Fitting a helical minibinder to an Acidianus helicase

A binder for this site has to cover a strip of nonpolar side chains while accommodating the glutamates, lysines and loop backbone around it. Burying nonpolar surface is generally favorable, whereas taking water away from a charged or polar group is costly unless it finds a new partner. The site lies on a mostly helical stretch, possibly a single domain, of a superfamily I DNA and RNA helicase from Acidianus.

Target sequence: MNLAEVILEVGKSSPQDLAEALEGKVDEKEVAKIRLESAKFYLEQAELNMSLPAAASEDLYKAILEGMKSLKSYLGISEDLRNAIPKISDILGDWIDEAWELGLKLHYEGYISENFEESDLQFYFVKVERFIENCEIAIS

Starting minibinder, 73 residues: SASPNESLVMDIIALVLKMRRELSSAGGGERRRTVEEYKARIYRVINSFAAGANPEQLAFVAELREMVRRLFQ

This is the structural model for those sequences.
């Protein structure tokens, strides 16, 4: 698939699938921008799904994952995401570790165990929104 | 980015993703307006690039215009 044909995939693909299709084909800092747009998409999905706490929890988890992948691409770190987190944190600060721990909580407590209520999700939404804003600043 | 062609495609992709995000929250009446606004913005980006483009870049622009046309079909 050549570079111009990627335009057609944007209309069909999830933002995550698009970012994966572009890896190795374009500059890593450009992939970081697409990952950030993917993170914003999941953040908005969480807001729309707030009355379904398990679904919103997974949406927020995915937003965090895409934000971390954005930072990873921007910094040129080649390790898998889990092993990249300490390196990202060393460069950008403890807010990386805090977001990572929140993501795991959202996935396991929120999505898998279904332990959260809408009020919990409203609280976590604000934290994830702030994380995504910081990602945007970091890759600017 | 490293290449002008890559940068142009990435600018277009960013606009399309932004449009999709706005459409996901838009009501029925706003959807057509949003699509037309982003379509216009995408063509402005392409046209600006084409104004300074060499022949090889113009060939790429022609491919991009066709992909954008098909995207909005």
């Amino acid at each position: 698939m050549n570079l111009a044909e990627v335009i057609l995939e944007v209309g069909k693909s999830s933002p995550q699938d698009l970012a994966e299709a572009l890896e190795g084909k374009v500059d890593e800092k450009e992939v970081a921008k697409i990952r950030l747009e993917s993170a914003k998409f999941y953040l908005e999905q969480a807001e729309l799904n707030m009355s379904l706490p398990a679904a919103a929890s997974e949406d927020l988890y995915k937003a965090i994952l895409e934000g971390m992948k954005s930072l990873k691409s921007y910094l040129g770190i080649s390790e898998d995401l889990r092993n990249a987190i300490p390196k990202i944190s060393d460069i950008l600060g403890d807010w990386i570790d805090e977001a990572w721990e929140l993501g795991l909580k959202l996935h396991y407590e929120g999505y898998i165990s279904e332990n959260f209520e809408e009020s919990d999700l409203q609280f976590y939404f604000v934290k994830v929104e702030r994380f995504i804003e910081n990602c945007e600043i970091a890759i600017s | 980015s490293a290449s002008p062609n890559e940068s142009l495609v990435m600018d277009i992709i960013a606009l399309v993703l932004k449009m999709r995000r706005e459409l996901s929250s838009a009501g029925g009446g706003e959807r057509r307006r949003t699509v037309e606004e982003y379509k216009a913005r995408i063509y402005r980006v392409i046209n600006s690039f084409a104004a300074g483009a060499n022949p090889e870049q113009l060939a790429f622009v022609a491919e991009l215009r066709e992909m954008v046309r098909r995207l909005f079909q």

All structures and outcomes described here come from computation, not laboratory measurement.

The binder meets the target with its first and third helices. Helix 1 runs across the target's L3, I7, V10, V26 and I34 toward the charged E37, K40 and E44, while helix 3 covers the stretch from L3 to L8. Each candidate is made from, and compared with, the working design, meaning the best-ranked sequence so far.

1. According to the prediction, M67A makes the binder worse at holding the target. M67, on helix 3, lies against the target's A4, E5, I7 and L8. Alanine keeps only a methyl group, so lost nonpolar coverage is a plausible cause, although the variant has no reliable modelled complex to confirm this. The starting sequence remains the working design.

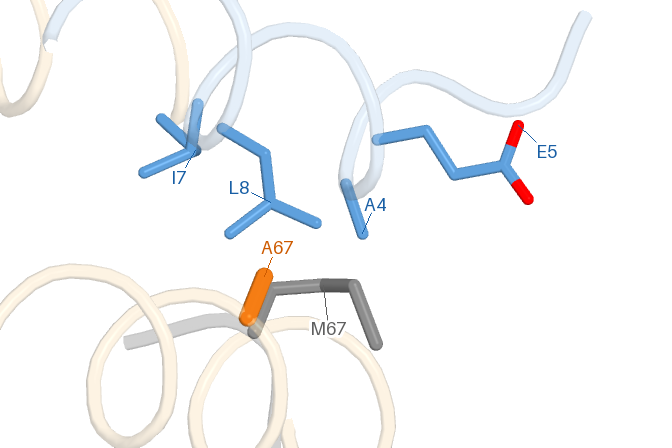
M67A beside the target's A4, E5, I7 and L8, with the old side chain gray, the new one orange and target residues blue. The close-ups each come from a single predicted structure, whose polar contacts are dashed; the text follows the consensus of the predictions, so the two can differ.

2. The M10Q/L64G variant is one to drop, with weaker predicted binding. M10 on helix 1 touches the target's L22, V26, E30 and I34, and L64 on helix 3 touches its A4 and I7. Glutamine brings a polar amide to a largely nonpolar patch, while glycine removes a side chain and tends to loosen a helix. Either mutation could be responsible.

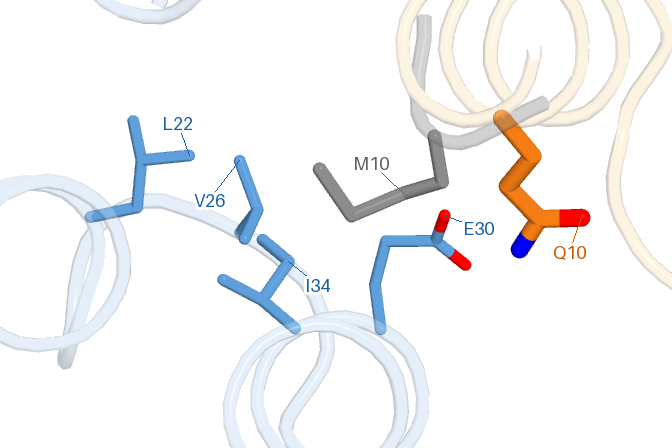
M10Q with the target's L22, V26, E30 and I34.

3. R21E likely gives a poorer binder than the working design. R21, on helix 1, forms salt bridges with the target's E37 and E44, despite sitting near its positive K40. Glutamate might suit that lysine, but it would face two carboxylates, and that repulsion probably outweighs any benefit. Arginine stays.

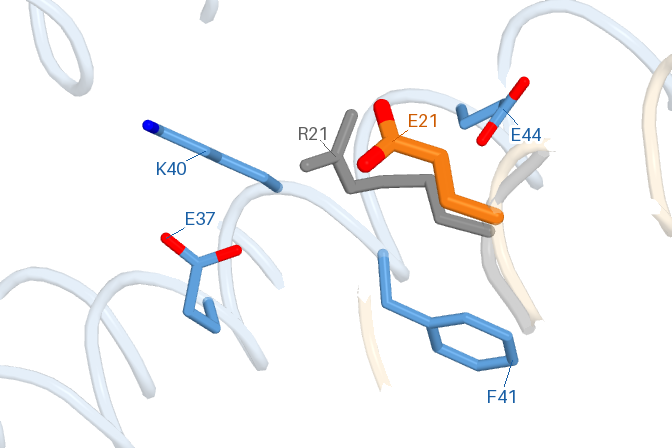
R21E with the target's E37, K40, F41 and E44.

4. The prediction has L17V/L64K loosening the binder's hold. L17, in the middle of helix 1, reaches the target's V10, L18, I34 and E37. Valine is shorter and less suited to a helix, and lysine at binder position 64 would bring a charge up to the target's nonpolar A4 and I7. The two effects cannot be separated, and neither mutation is kept.

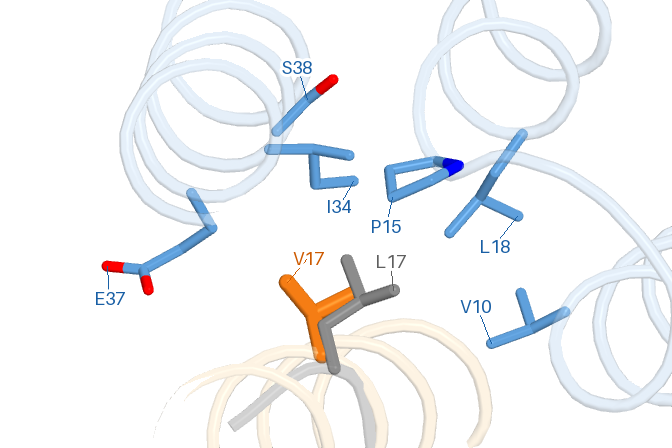
L17V among the target's V10, P15, L18, I34, E37 and S38.

5. The V16M/L64V variant is a keeper, computed to bind the target better. On helix 1, M16 touches the target's V10 just as valine did, while on helix 3, V64 keeps the target's I7 but gives up A4. Elsewhere, the binder's S1 gains a backbone hydrogen bond to the target's D27, and the binder's V9 and I13 reach the target's I7 and V6, respectively. This suggests a small resettling of the interface, though neither mutation can take sole credit. Both enter the working design.

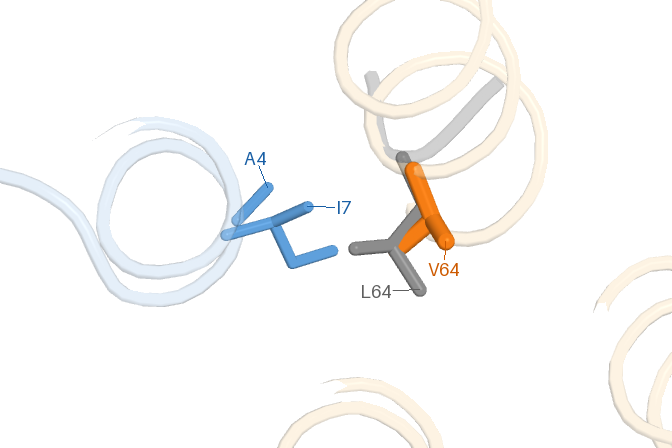
L64V beside the target's A4 and I7.

6. M67A, in this new background, is likely on par with the working design. Alanine still touches the target's I7 and L8 but no longer reaches A4 or E5. The target's I7 gains the binder's M16 and loses V64, and the binder's L71 parts from the target's L8. Since the same mutation ranks worse in candidate 1, the value of methionine here seems to depend on its surroundings. M67 is retained.

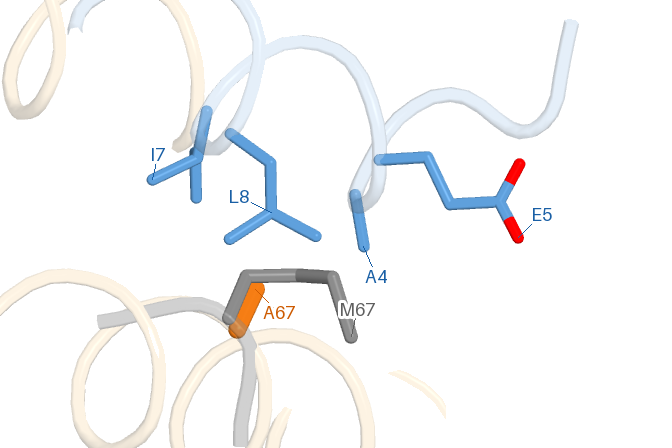
M67A with the target's A4, E5, I7 and L8.

7. According to the prediction, I13F leaves the binder far worse at holding the target. I13 sits centrally on the binding face of helix 1, against the target's V6, V10 and I34. Phenylalanine is also nonpolar, so the likely problem is shape: a broad, rigid ring may not fit where isoleucine does. No dependable bound arrangement emerges, and I13 stays.

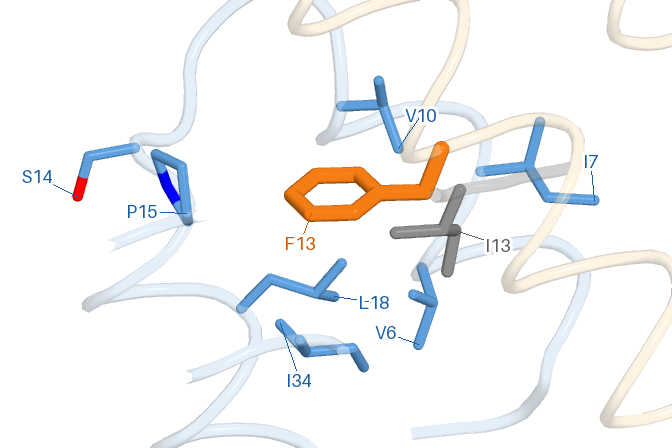
I13F among the target's V6, I7, V10, L18 and I34.

8. The R21P/F60Y variant is dropped, with far weaker binding expected. In the working design, R21 pairs with the target's E37, and F60 on helix 3 rests against the target's L3 and A4. Proline removes the charge and disrupts helical hydrogen bonding, while tyrosine adds a hydroxyl near nonpolar surface. Chemistry makes proline the stronger suspect, but the paired change cannot establish that.

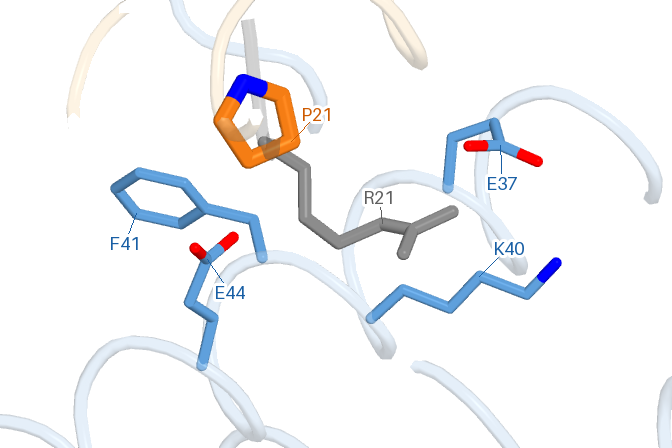
R21P with the target's E37, K40, F41 and E44.

9. I12M/R70F likely makes a far poorer binder than the working design. I12 on helix 1 contacts the target's I7, and R70 on helix 3 lies against the target's L8. Both replacements look compatible with such nonpolar partners, and the variant cannot be placed reliably, so the contacts do not explain the loss. Neither is carried forward.

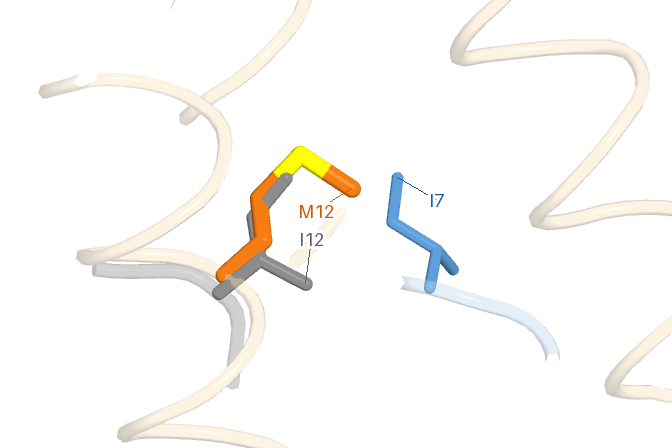
I12M beside the target's I7.

10. By the prediction, E6F greatly weakens the binder's grip. E6, early in helix 1, touches the target's L3 and the loop residue V26. An aromatic ring might seem a fair match for those side chains, but the same loop carries the charged K25 and D27. Phenylalanine may be too bulky or too nonpolar for this edge of the site, and E6 remains.

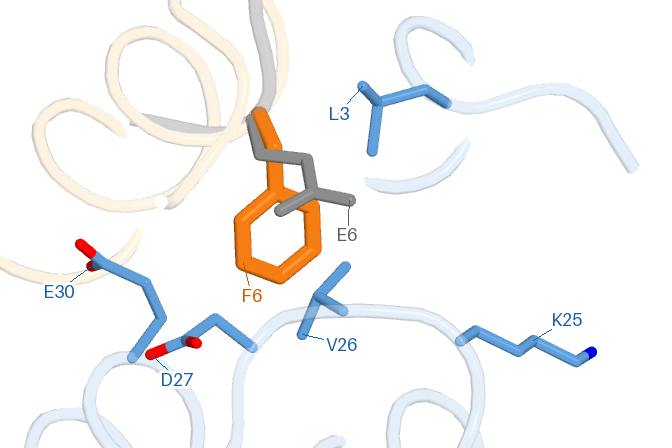
E6F, laid onto the earlier design's pose, with the target's L3, K25, V26, D27 and E30.

11. The L17I/S24R variant is set aside, as it is modelled to bind worse. L17 now contacts the target's P15, I34 and E37, while S24, near the end of helix 1, only grazes the target's E44. Isoleucine branches next to the backbone, as valine does in candidate 4, and may fit poorly. Arginine could in principle pair with E44, but with no trustworthy complex and two simultaneous changes, its effect is unknown.

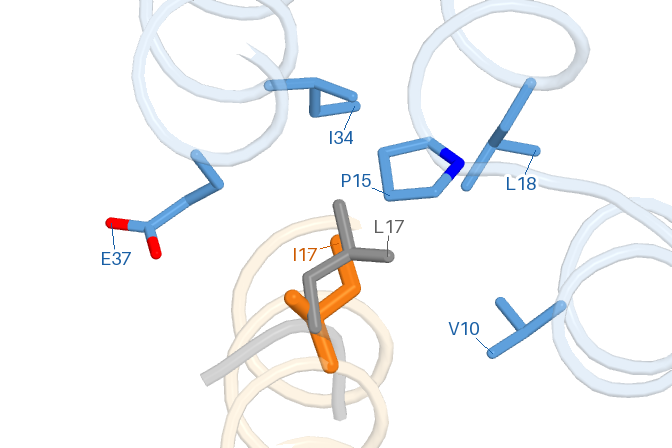
L17I among the target's V10, P15, L18, I34 and E37.

12. S24M likely yields a far better binder than the working design. Where serine hardly reaches the target's E44, methionine lies against F41, E44, Q45 and L48. Its long, flexible side chain presumably covers the aromatic ring and the leucine, along with the carbon stems of the two polar residues, extending the interface along the target's helix. S24M joins the working design.

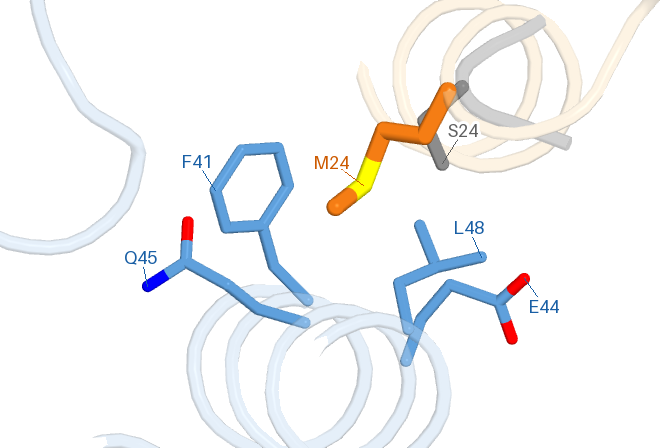
S24M with the target's F41, E44, Q45 and L48.

13. According to the prediction, E6T makes the binder far worse at holding the target. In the current working design, E6 touches the target's V26 and hydrogen bonds to the backbone of D27. Threonine keeps the V26 contact but not the bond, and the binder's S1 also loses its backbone bond to D27. The shorter side chain apparently cannot secure this loop, a job that phenylalanine could not do either. E6 is kept.

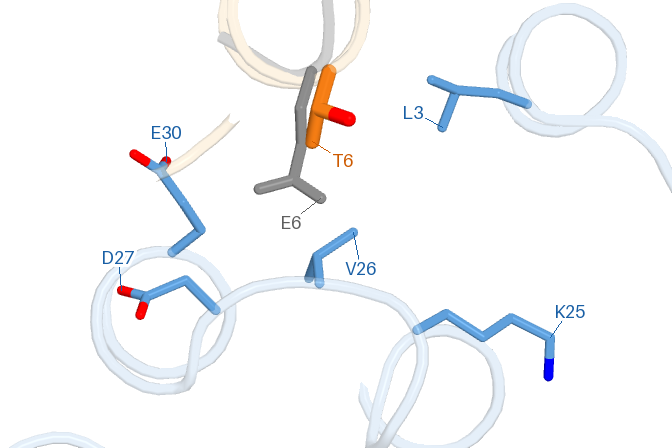
E6T with the target's L3, K25, V26, D27 and E30.

14. The M10R variant is one to drop, with much weaker computed binding. M10 lies against the target's L22, V26 and E30. Although arginine might pair with that glutamate, it would also carry a charge toward leucine and valine. A preference for nonpolar character is the likely explanation, and it fits the result with glutamine in candidate 2.

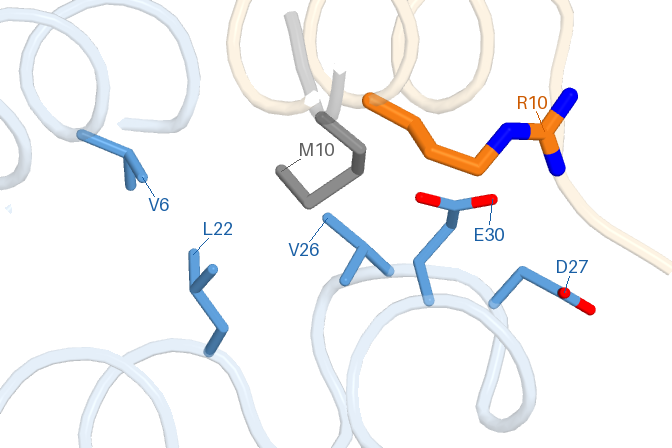
M10R among the target's V6, L22, V26, D27 and E30.

15. A14L likely gives a better binder than the working design. Alanine, on helix 1, just brushes the target's I34, whereas leucine rests against both I34 and K33. Nearby contacts rearrange: the target's V10 gains the binder's L17 and L71 but loses I13, and L17 leaves the target's I34. The added nonpolar coverage probably outweighs the losses, and A14L is carried forward.

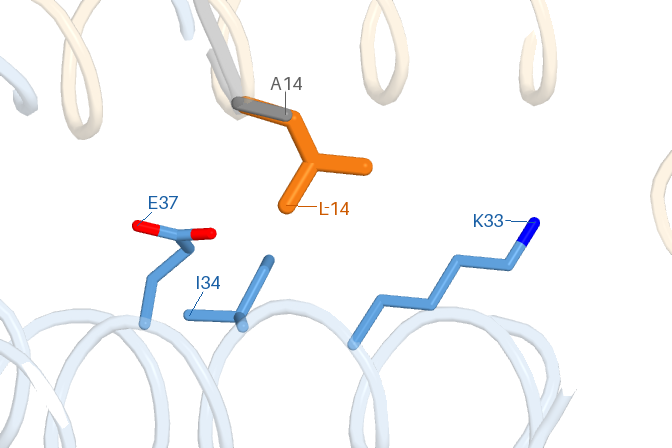
A14L beside the target's K33, I34 and E37.

16. The prediction leaves the binder no better or worse at holding the target after M16V. Either side chain touches the target's V10. With valine, the binder's I13 regains that same residue, while its L17 loses the target's L18 and its L71 loses the target's L8 and V10. Methionine thus appears dispensable here, which hints that L64V matters more in candidate 5, although the background has since changed. The working design keeps M16.

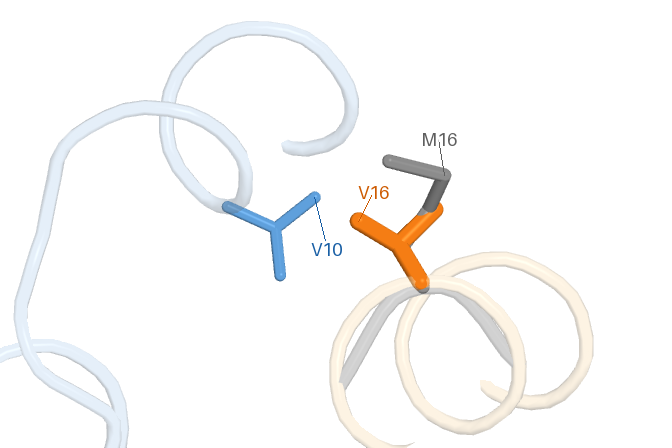
M16V beside the target's V10.

The best design of the series carries A14L/V16M/S24M/L64V. It is predicted to bind far better than the start, and its interface is modelled with confidence.

Final sequence: SASPNESLVMDIILLMLKMRRELMSAGGGERRRTVEEYKARIYRVINSFAAGANPEQLAFVAEVREMVRRLFQ

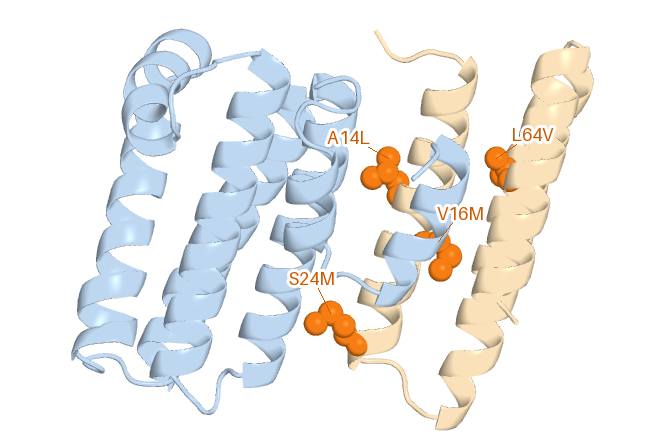
The whole final complex, with the target pale blue, the binder pale orange and the side chains that differ from the start as orange spheres.

For this target, the predictions favor an aliphatic core on binder helix 1, with methionine at 10, isoleucine at 13 and leucine at 17. They also favor larger nonpolar side chains where small ones hardly reach: methionine at 24 against the target's F41 and L48 above all, and leucine at 14 against its K33 and I34. On helix 3, the binder's F60, V64 and M67 cover the target's first helix. In the later backgrounds tested, position 67 tolerates alanine and position 16 accepts valine or methionine.

At the edges, the predictions favor specific polar partners: the binder's E6 for the backbone of the target's D27, and the binder's R21 for the target's E37. The binder's R20, never varied, bonds to the backbone of the target's V10 and S13. The changes they most clearly disfavor in the binder are phenylalanine at 13, arginine at 10, phenylalanine or threonine at 6, and a negative charge at 21. Proline at 21, valine or isoleucine at 17, glycine or lysine at 64, and I12M/R70F also warrant caution, though that evidence comes only from paired mutations.